Designing an antibody Fv against a DUF370 domain-containing protein

The target is a DUF370 domain-containing protein from uncultured Clostridium sp.

Target sequence: MLVSIGFENYINKDEVVAVVSAKSAPSKRMIEGAREQNLLVDATMGKMTNTILVMKSRHVVLSHNMKGTIVKRFNSCIK

Starting Fv, numbered sequentially along each chain: VH: EVKLQESGGGLVQPGGSLKLSCATSGFDFEDYNMYWVRQTPEKRLEWVAYITNLAGRPYYPDTVKGRFTISRDNAKNTLYLQMSRLKSEDTAMYYCARGNNEGGLDYWGQGTTVTVSS VL: DIVLTQSPSSLSASLGDTITITCHASQNIKDDLSWYQQKPGNIPKLLIYKASSLNTGVPSRFSGSGSGTGFTLTISSLQPEDIATYYCQQSYGGTHTFGGGTKLEIK

Predicted complex (target, then binder):
């Protein structure tokens, strides 16, 4: 199931481990780690990053959408 | 209180280099996209570079791409612009600015003047 | 590259007038347009973002409208302090270009 994360970018909902705010210290550490391993995916199209998605593959995906918006889409999908 | 203060401007010869700094305070610097915008003697505003809040991904117009490098030091709450191979067309007042969530530049510094003269 | 064309380049109006300034984008930028005021001797100040959202502390006589390629800044009940140059700016898709500016003088 593909869910929008903004700017005509989509993510496979079934491969997502966590949806977290970009503002926290743990999120910032995850982004740095993903960058160093070439696992950072920037889906913001140059807009501010508000949310990160942690993938089963260990990719970290950056989205401009707010956490609540993405979670709402997840919860309305399939149900 | 949000504050942005640029420094490092001056007079340089064509082909020269200069590094600008923007010290910030009063907000969580690491959470914002940050911008350099210049105003030419003809009063045109031109964005020069911006850098995203987490990925640290820089963006440039073709006019400066390859010559200018934007960077940020989140530990020091400081934005930088490394300028190289300067041309007379680069003469301007250089502003540091903060982007809001919608791409508007809601806080600006007082600017630092760069003059490139032969 | 996205080009913004402002119209008019200069404008003279009387106190109390309502004036409009337009900004035309060379391609669809949705609503990713901001308006700035720069008074003589001052730094630019954000008035409007996201085409129509008023920035904090900006008087309600300023308003913005439009989407896609056509945008308008409206200033009602002109005051002496509105003497300034006004700029539009797009923030679509990783670029941030400015319009050429509109200089407002008050008779």
């Amino acid at each position: 199931m593909l869910v929008s994360i903004g700017f005509e970018n989509y993510i496979n909902k079934d491969e997502v481990v966590a949806v977290v705010s970009a503002k926290s210290a743990p999120s910032k550490r995850m982004i740095e780690g993903a960058r160093e391993q070439n696992l950072l995916v920037d889906a913001t199209m140059g807009k501010m990053t508000n949310t990160i998605l942690v993938m089963k593959s260990r990719h970290v995906v950056l989205s401009h959408n707010m956490k609540g918006t993405i979670v709402k889409r997840f919860n309305s999908c399939i149900k | 209180e949000v504050k942005l203060q640029e420094s490092g401007g001056g007079l340089v010869q064509p082909g020269g280099s200069l590094k600008l700094s923007c010290a910030t305070s009063g907000f969580d610097f690491e959470d914002y996209n940050m911008y350099w915008v210049r105003q030419t003697p003809e009063k045109r505003l031109e964005w020069v570079a911006y850098i995203t809040n987490l990925a640290g991904r820089p963006y440039y117009p073709d006019t400066v791409k390859g010559r200018f490098t934007i960077s940020r030091d989140n530990a020091k709450n400081t934005l930088y612009l490394q300028m190289s191979r300067l041309k007379s067309e680069d003469t301007a007042m250089y502003y540091c600015a903060r982007g809001n969530n919608e791409g508007g530049l809601d806080y600006w510094g007082q600017g630092t003047t760069v003059t490139v003269s032969s | 590259d996205i080009v913004l064309t402002q119209s008019p380049s200069s404008l003279s109006a009387s106190l109390g007038d309502t004036i409009t300034i337009t900004c035309h984008a060379s391609q669809n930028i949705k609503d990713d347009l901001s308006w700035y005021q720069q008074k003589p001797g001052n730094i630019p100040k954000l008035l409007i973002y996201k085409a129509s959202s008023l920035n904090t502390g900006v008087p309600s006589r300023f308003s913005g409208s439009g989407s896609g390629t056509g945008f308008t800044l409206t200033i009602s009940s002109l005051q002496p302090e509105d003497i300034a140059t006004y700029y539009c700016q797009q923030s679509y898709g990783g670029t941030h270009t400015f319009g050429g500016g509109t200089k407002l003088e008050i008779k």

Every structure and every effect on binding described here comes from computation rather than measurement.

The first mutant is VH Glu30→Trp. In the starting design, our initial reference, this glutamate rests against target Lys28 and forms a salt bridge with it. Predicted affinity is essentially unchanged. Tryptophan still touches the lysine, but the salt bridge is gone, as is the neighbouring one from VH Asp31. Charge pairing with target Lys28 therefore seems dispensable here. The reference stays.

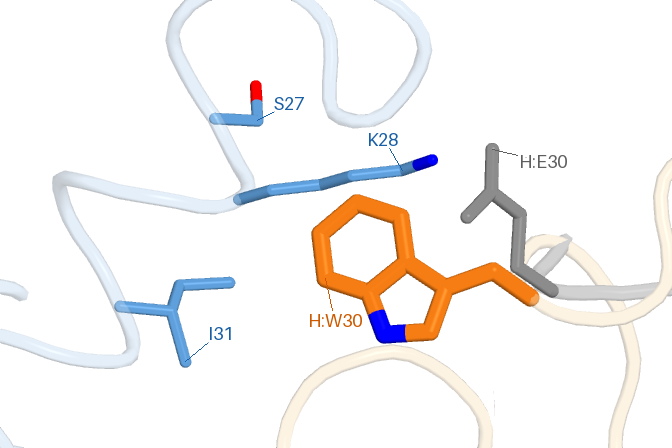
VH Glu30→Trp beside target Ser27, Lys28 and Ile31, with the old side chain gray, the new one orange and target residues blue. The close-ups each come from a single predicted structure, whose polar contacts are dashed; the description keeps to bonds found in a majority of the models.

The next mutant combines VH Asp31→Phe, Asn33→Tyr and Asn101→Ser. VH Asp31 touches target Lys23 and pairs with target Lys28. VH Asn33 hydrogen-bonds to the backbone of target Gly46 and lies against target Met48, while VH Asn101 hydrogen-bonds to target Asn50. The combination comes out far behind in the prediction. No reliable binding arrangement emerges, so we can neither describe new contacts nor divide the blame.

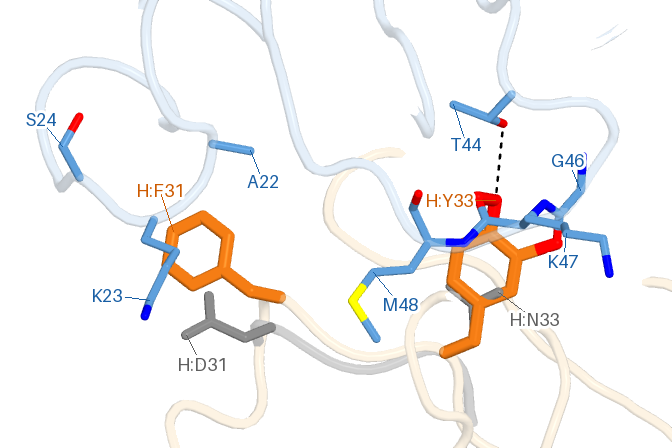
VH Asn33→Tyr and Asp31→Phe, with target residues including Lys23, Gly46 and Met48.

VH Asn33→Arg changes only the asparagine that meets target Gly46 and Met48. Predicted affinity decreases sharply, and the placement of the binder is again uncertain. A backbone hydrogen bond demands a particular distance and direction, and a long, charged arginine probably cannot fit where the short amide does.

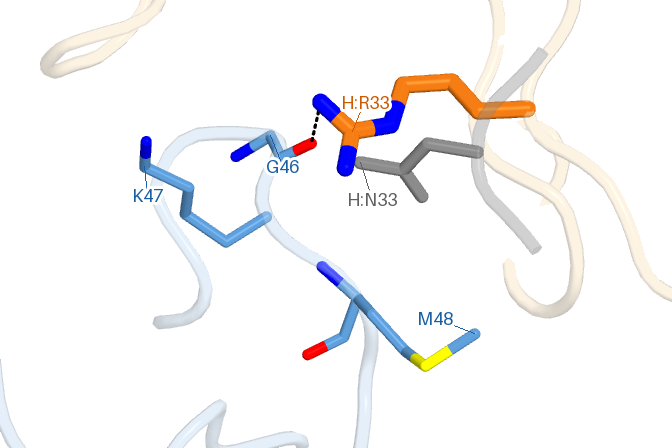
VH Asn33→Arg near target Gly46, Lys47 and Met48.

VH Glu30→Tyr puts an aromatic ring in place of the glutamate paired with target Lys28. The mutation is predicted to be tolerated, with no clear gain, and is not kept. Like tryptophan, tyrosine maintains contact with the lysine without the salt bridge.

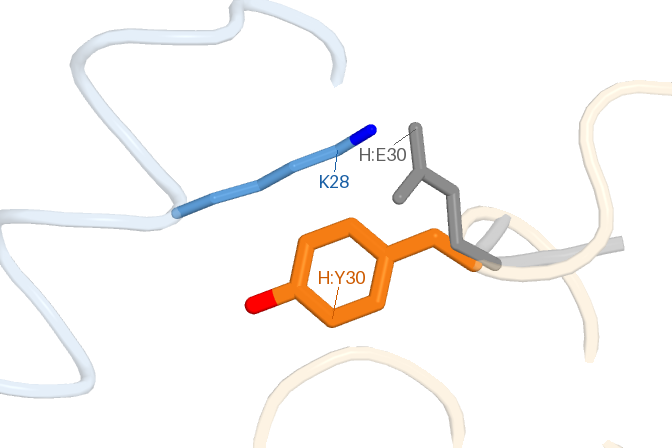
VH Glu30→Tyr beside target Lys28.

VH Glu30→Val replaces the same partner of target Lys28 with a small, branched side chain. This mutant comes out level in the prediction, leaving the reference as it is. Valine also touches the lysine. Exposed salt bridges often earn little because water already solvates both charges, which may explain this position's tolerance.

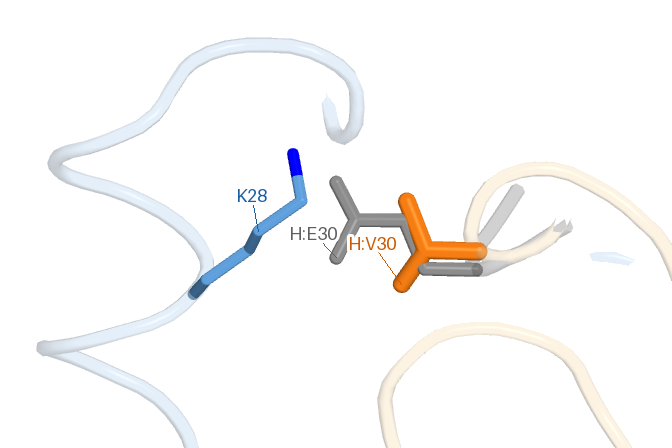
VH Glu30→Val beside target Lys28.

Now take VH Asp31→Gln, Asn53→Tyr and Asn101→Gln together. VH Asp31 meets target Lys23 and Lys28, VH Asn53 touches target Thr49 and hydrogen-bonds to its backbone, and VH Asn101 bonds to target Asn50. The set is predicted to be highly damaging and yields no trustworthy pose. Every side chain grows, so crowding is plausible, but no single mutation can be held responsible.

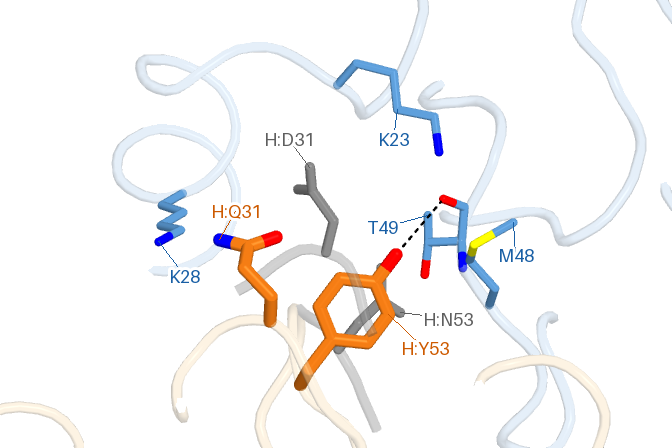
VH Asn53→Tyr and Asp31→Gln with target Lys23, Lys28, Met48 and Thr49.

VH Gly99→Leu adds a side chain in CDR-H3, where glycine only grazes target Met48. A large decrease in predicted affinity follows. Leucine makes no better contact with the methionine, and VH Tyr50 loses its hydrogen bond to the backbone of target Gly46. The added bulk may disturb the surrounding loops while offering the target nothing.

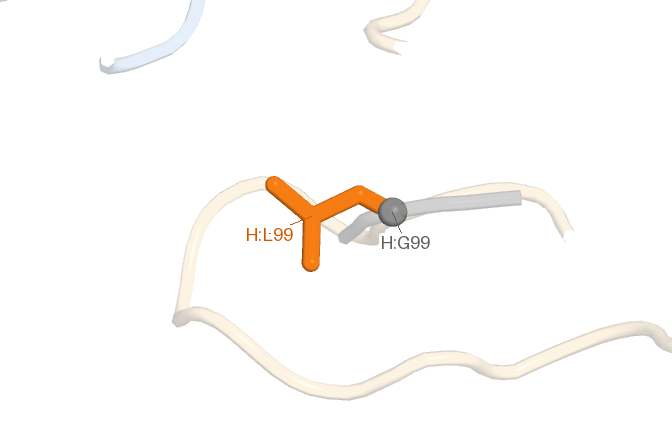
VH Gly99→Leu, with no target residue close enough to draw.

VH Asn33→Tyr is now made alone, replacing the amide that bonds to target Gly46 and touches target Met48. It comes out far behind in the prediction, without a dependable pose. This mutation could thus suffice to explain the earlier combination containing it, although that does not clear the other changes. As with arginine, excess size is a likely problem.

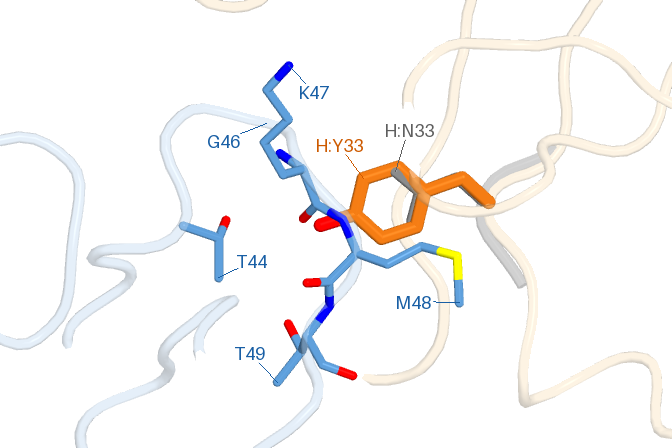
VH Asn33→Tyr laid onto the earlier design's pose, with target Thr44, Gly46, Lys47, Met48 and Thr49.

VH Asn53→Asp gives a negative charge to the CDR-H2 residue that touches target Thr49 and bonds to its backbone. Predicted affinity increases, and this mutant becomes the reference. Aspartate preserves those contacts and adds a salt bridge to target Lys23, a hydrogen bond to the target Thr49 side chain and packing against target Met48. Nearby, VH Asp31 gains a backbone hydrogen bond to target Lys23, VH Leu54 touches that lysine, and VH Arg57 settles against target Asp42. Aspartate probably suits the site because it retains asparagine's shape while attracting the lysine.

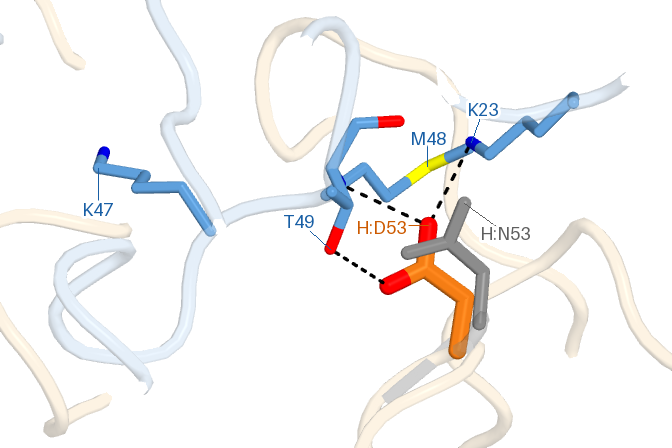
VH Asn53→Asp among target Lys23, Lys47, Met48 and Thr49.

VL Asn55→His alters a CDR-L2 residue with no persistent target contact. Predicted affinity holds steady, and the mutation is not adopted. Histidine does not engage the target either. VH Arg57 stops packing against target Asp42, apparently at little cost.

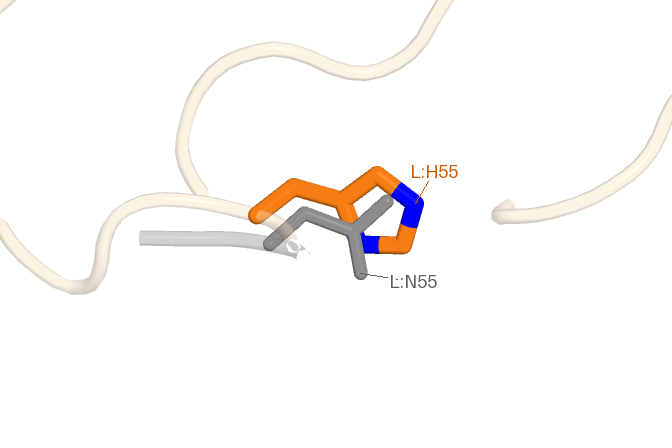
VL Asn55→His, with no target residue within drawing range.

VH Gly56→Arg introduces a long, positive side chain at a CDR-H2 position that has no lasting contact with the target. The mutant comes out ahead in the prediction and is the new reference. Arginine forms a salt bridge with target Glu32 and lies against target Arg35, both on a helix. These gains seem to outweigh the closeness of like charges, along with the loss of VH Leu54's contact with target Lys28 and VH Arg57's packing and salt bridge with target Asp42.

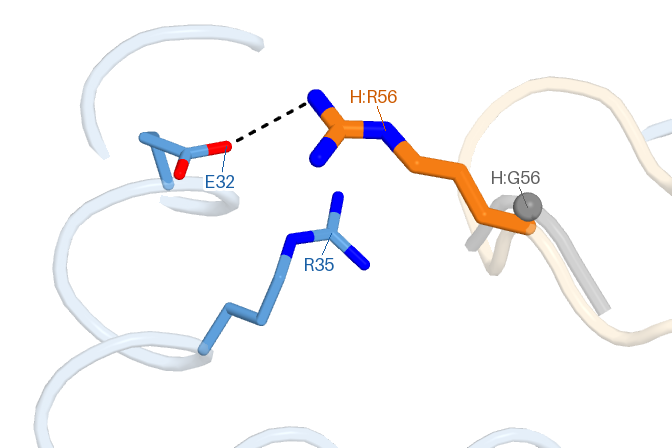
VH Gly56→Arg beside target Glu32 and Arg35.

VH Tyr32→Met exchanges a ring resting on target Met48 for a flexible side chain. The change is predicted to be neutral, so the reference keeps tyrosine. Methionine touches the same target residue, suggesting that this nonpolar contact does not require a ring.

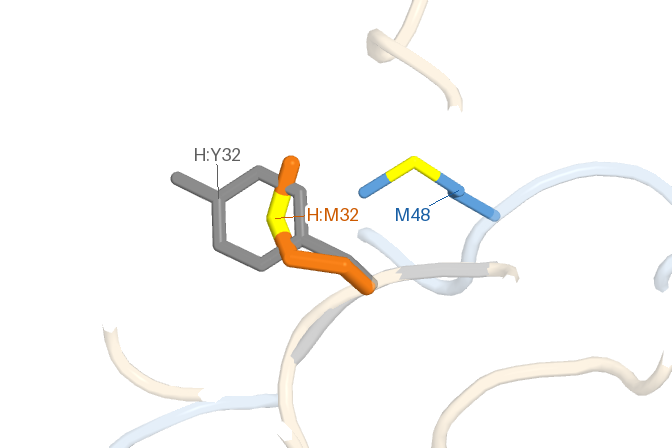
VH Tyr32→Met beside target Met48.

VH Asp53→Asn restores the original amide where aspartate pairs with target Lys23, touches target Met48 and bonds to target Thr49. Predicted affinity decreases steeply. Asparagine retains packing and the backbone hydrogen bond, but loses the salt bridge and the bond to the threonine side chain. VH Asp31's backbone bond to target Lys23 also disappears, as does the packing of VH Ala55 on target Asp42 and VH Arg56 on target Arg35. Since size hardly changes, the charge probably helps organize this whole region. Aspartate stays.

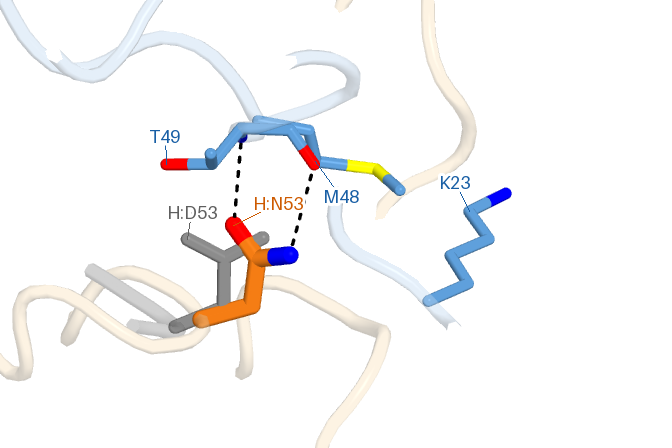
VH Asp53→Asn with target Lys23, Met48 and Thr49.

The next mutant joins VH Met34→Ile, VH Gly104→Ala and VL Asn55→His, all at positions without sustained target contact. The combination is predicted to be advantageous, and all three mutations enter the reference. None of the new residues engages the target steadily, so contacts do not explain the gain. Better internal support for the loops is one possibility. The histidine was neutral alone in an earlier reference, but we cannot assign the credit here.

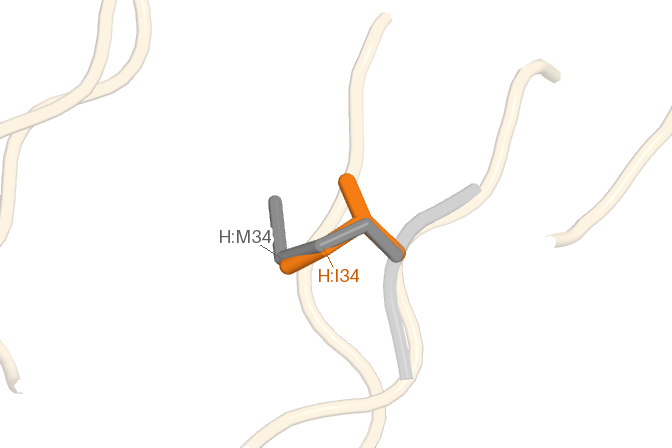
VH Met34→Ile, with no target residue near enough to show.

VH Leu54→Pro changes a residue that nestles among target Ala22, Lys23, Ile31 and Thr49 and hydrogen-bonds through its backbone to target Arg35. The prediction puts this mutant far behind. Proline keeps that bond and touches target Ile31, Thr49 and now Leu62, but no longer Ala22 or Lys23. VH Asp53 loses its salt bridge to target Lys23 and its contact with target Met48, and VH Asp31 loses its backbone bond to the lysine. The short, rigid ring probably reshapes the loop, spreading the damage to its neighbours.

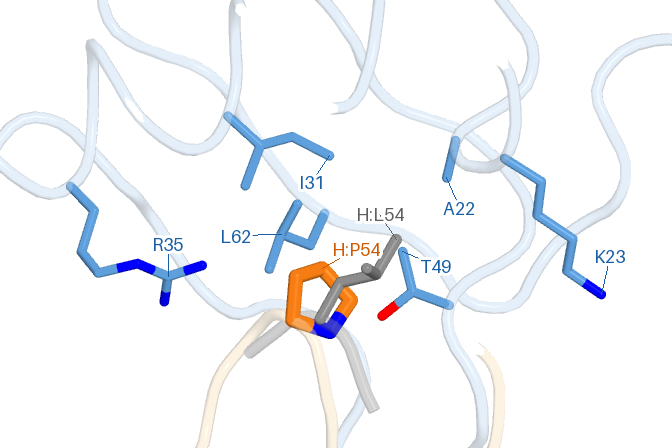
VH Leu54→Pro among target Ala22, Lys23, Ile31, Arg35, Thr49 and Leu62.

VH Arg56→Gly removes the side chain that pairs with target Glu32 and lies along target Arg35. Predicted affinity decreases, so arginine is retained. Glycine only brushes target Arg35, and renewed contact between VH Leu54 and target Lys28 does not compensate. This supports a direct contribution from the arginine side chain.

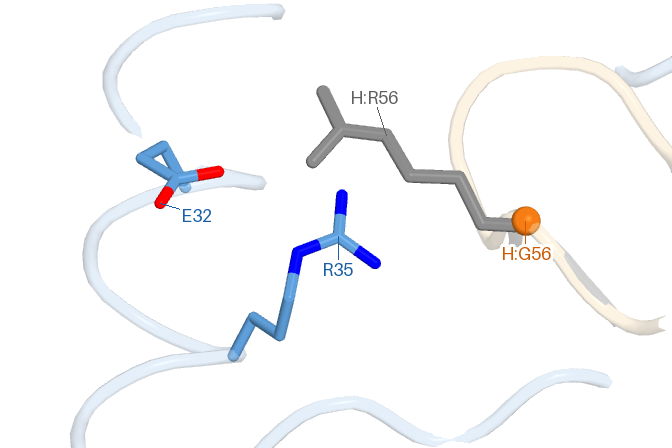
VH Arg56→Gly beside target Glu32 and Arg35.

Consider VH Asn33→Met, Asp53→Leu and Arg56→Gln together. On the target, the asparagine meets Gly46 and Met48, the aspartate meets Lys23, Met48 and Thr49, and the arginine meets Glu32 and Arg35. The mutant is predicted to be severely impaired. VH Met33 and Leu53 touch target Met48, and VH Gln56 touches target Arg35, but the hydrogen bonds and salt bridges at these positions vanish. VH Glu30 no longer packs against target Lys28, and VH Asp31 releases target Lys23. New contacts appear from VH Glu102, VL Tyr92 and VL Gly94 to target Lys47, Phe7 and Met45, respectively, suggesting a shifted binder. Packing seems a poor substitute for the lost polar contacts, though the individual effects cannot be separated.

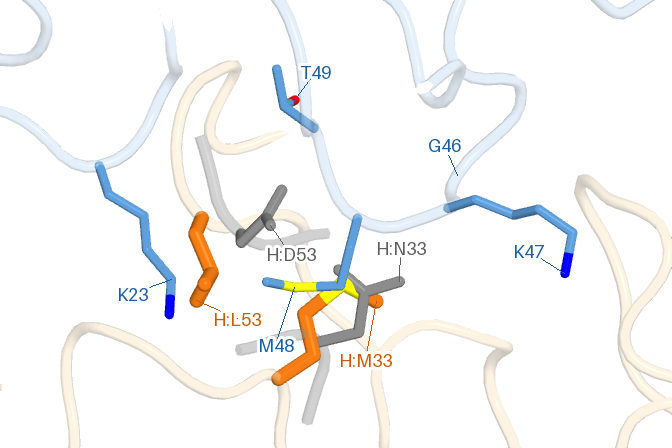
VH Asp53→Leu and Asn33→Met with target Lys23, Gly46, Lys47, Met48 and Thr49.

The best design carries VH Met34→Ile, Asn53→Asp, Gly56→Arg and Gly104→Ala, plus VL Asn55→His. It comes out far ahead of the starting Fv in the prediction, and its interface is modelled with confidence.

Final sequence: VH: EVKLQESGGGLVQPGGSLKLSCATSGFDFEDYNIYWVRQTPEKRLEWVAYITDLARRPYYPDTVKGRFTISRDNAKNTLYLQMSRLKSEDTAMYYCARGNNEGALDYWGQGTTVTVSS VL: DIVLTQSPSSLSASLGDTITITCHASQNIKDDLSWYQQKPGNIPKLLIYKASSLHTGVPSRFSGSGSGTGFTLTISSLQPEDIATYYCQQSYGGTHTFGGGTKLEIK

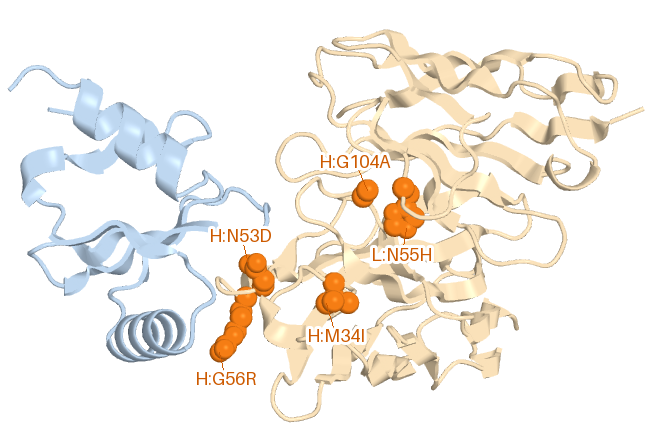
The whole final complex, with the target pale blue, the binder pale orange and side chains that differ from the start as orange spheres.

Against this target, the predictions favor an interface carried mainly by VH, especially CDR-H2. They favor a short acid at VH 53 for target Lys23 and Thr49, leucine at VH 54 for the patch around target Ala22 and Ile31, and a long, positive arginine at VH 56 to reach target Glu32. The backbone of target Gly46 is best met by a compact asparagine at VH 33, alongside hydrogen bonds from VH Tyr50 and Tyr59. VH Asp31, VH Asn101 and VL Ser91 supply further polar contacts, though none is tested alone. VH Ile34, VH Ala104 and VL His55 are favored as a group.

There is room for variety at VH 30, and VH 32 accepts methionine as well as tyrosine. The predictions disfavor bulky residues at VH 33 or 99, proline at VH 54, loss of the charge at VH 53, and removal of the side chain at VH 56.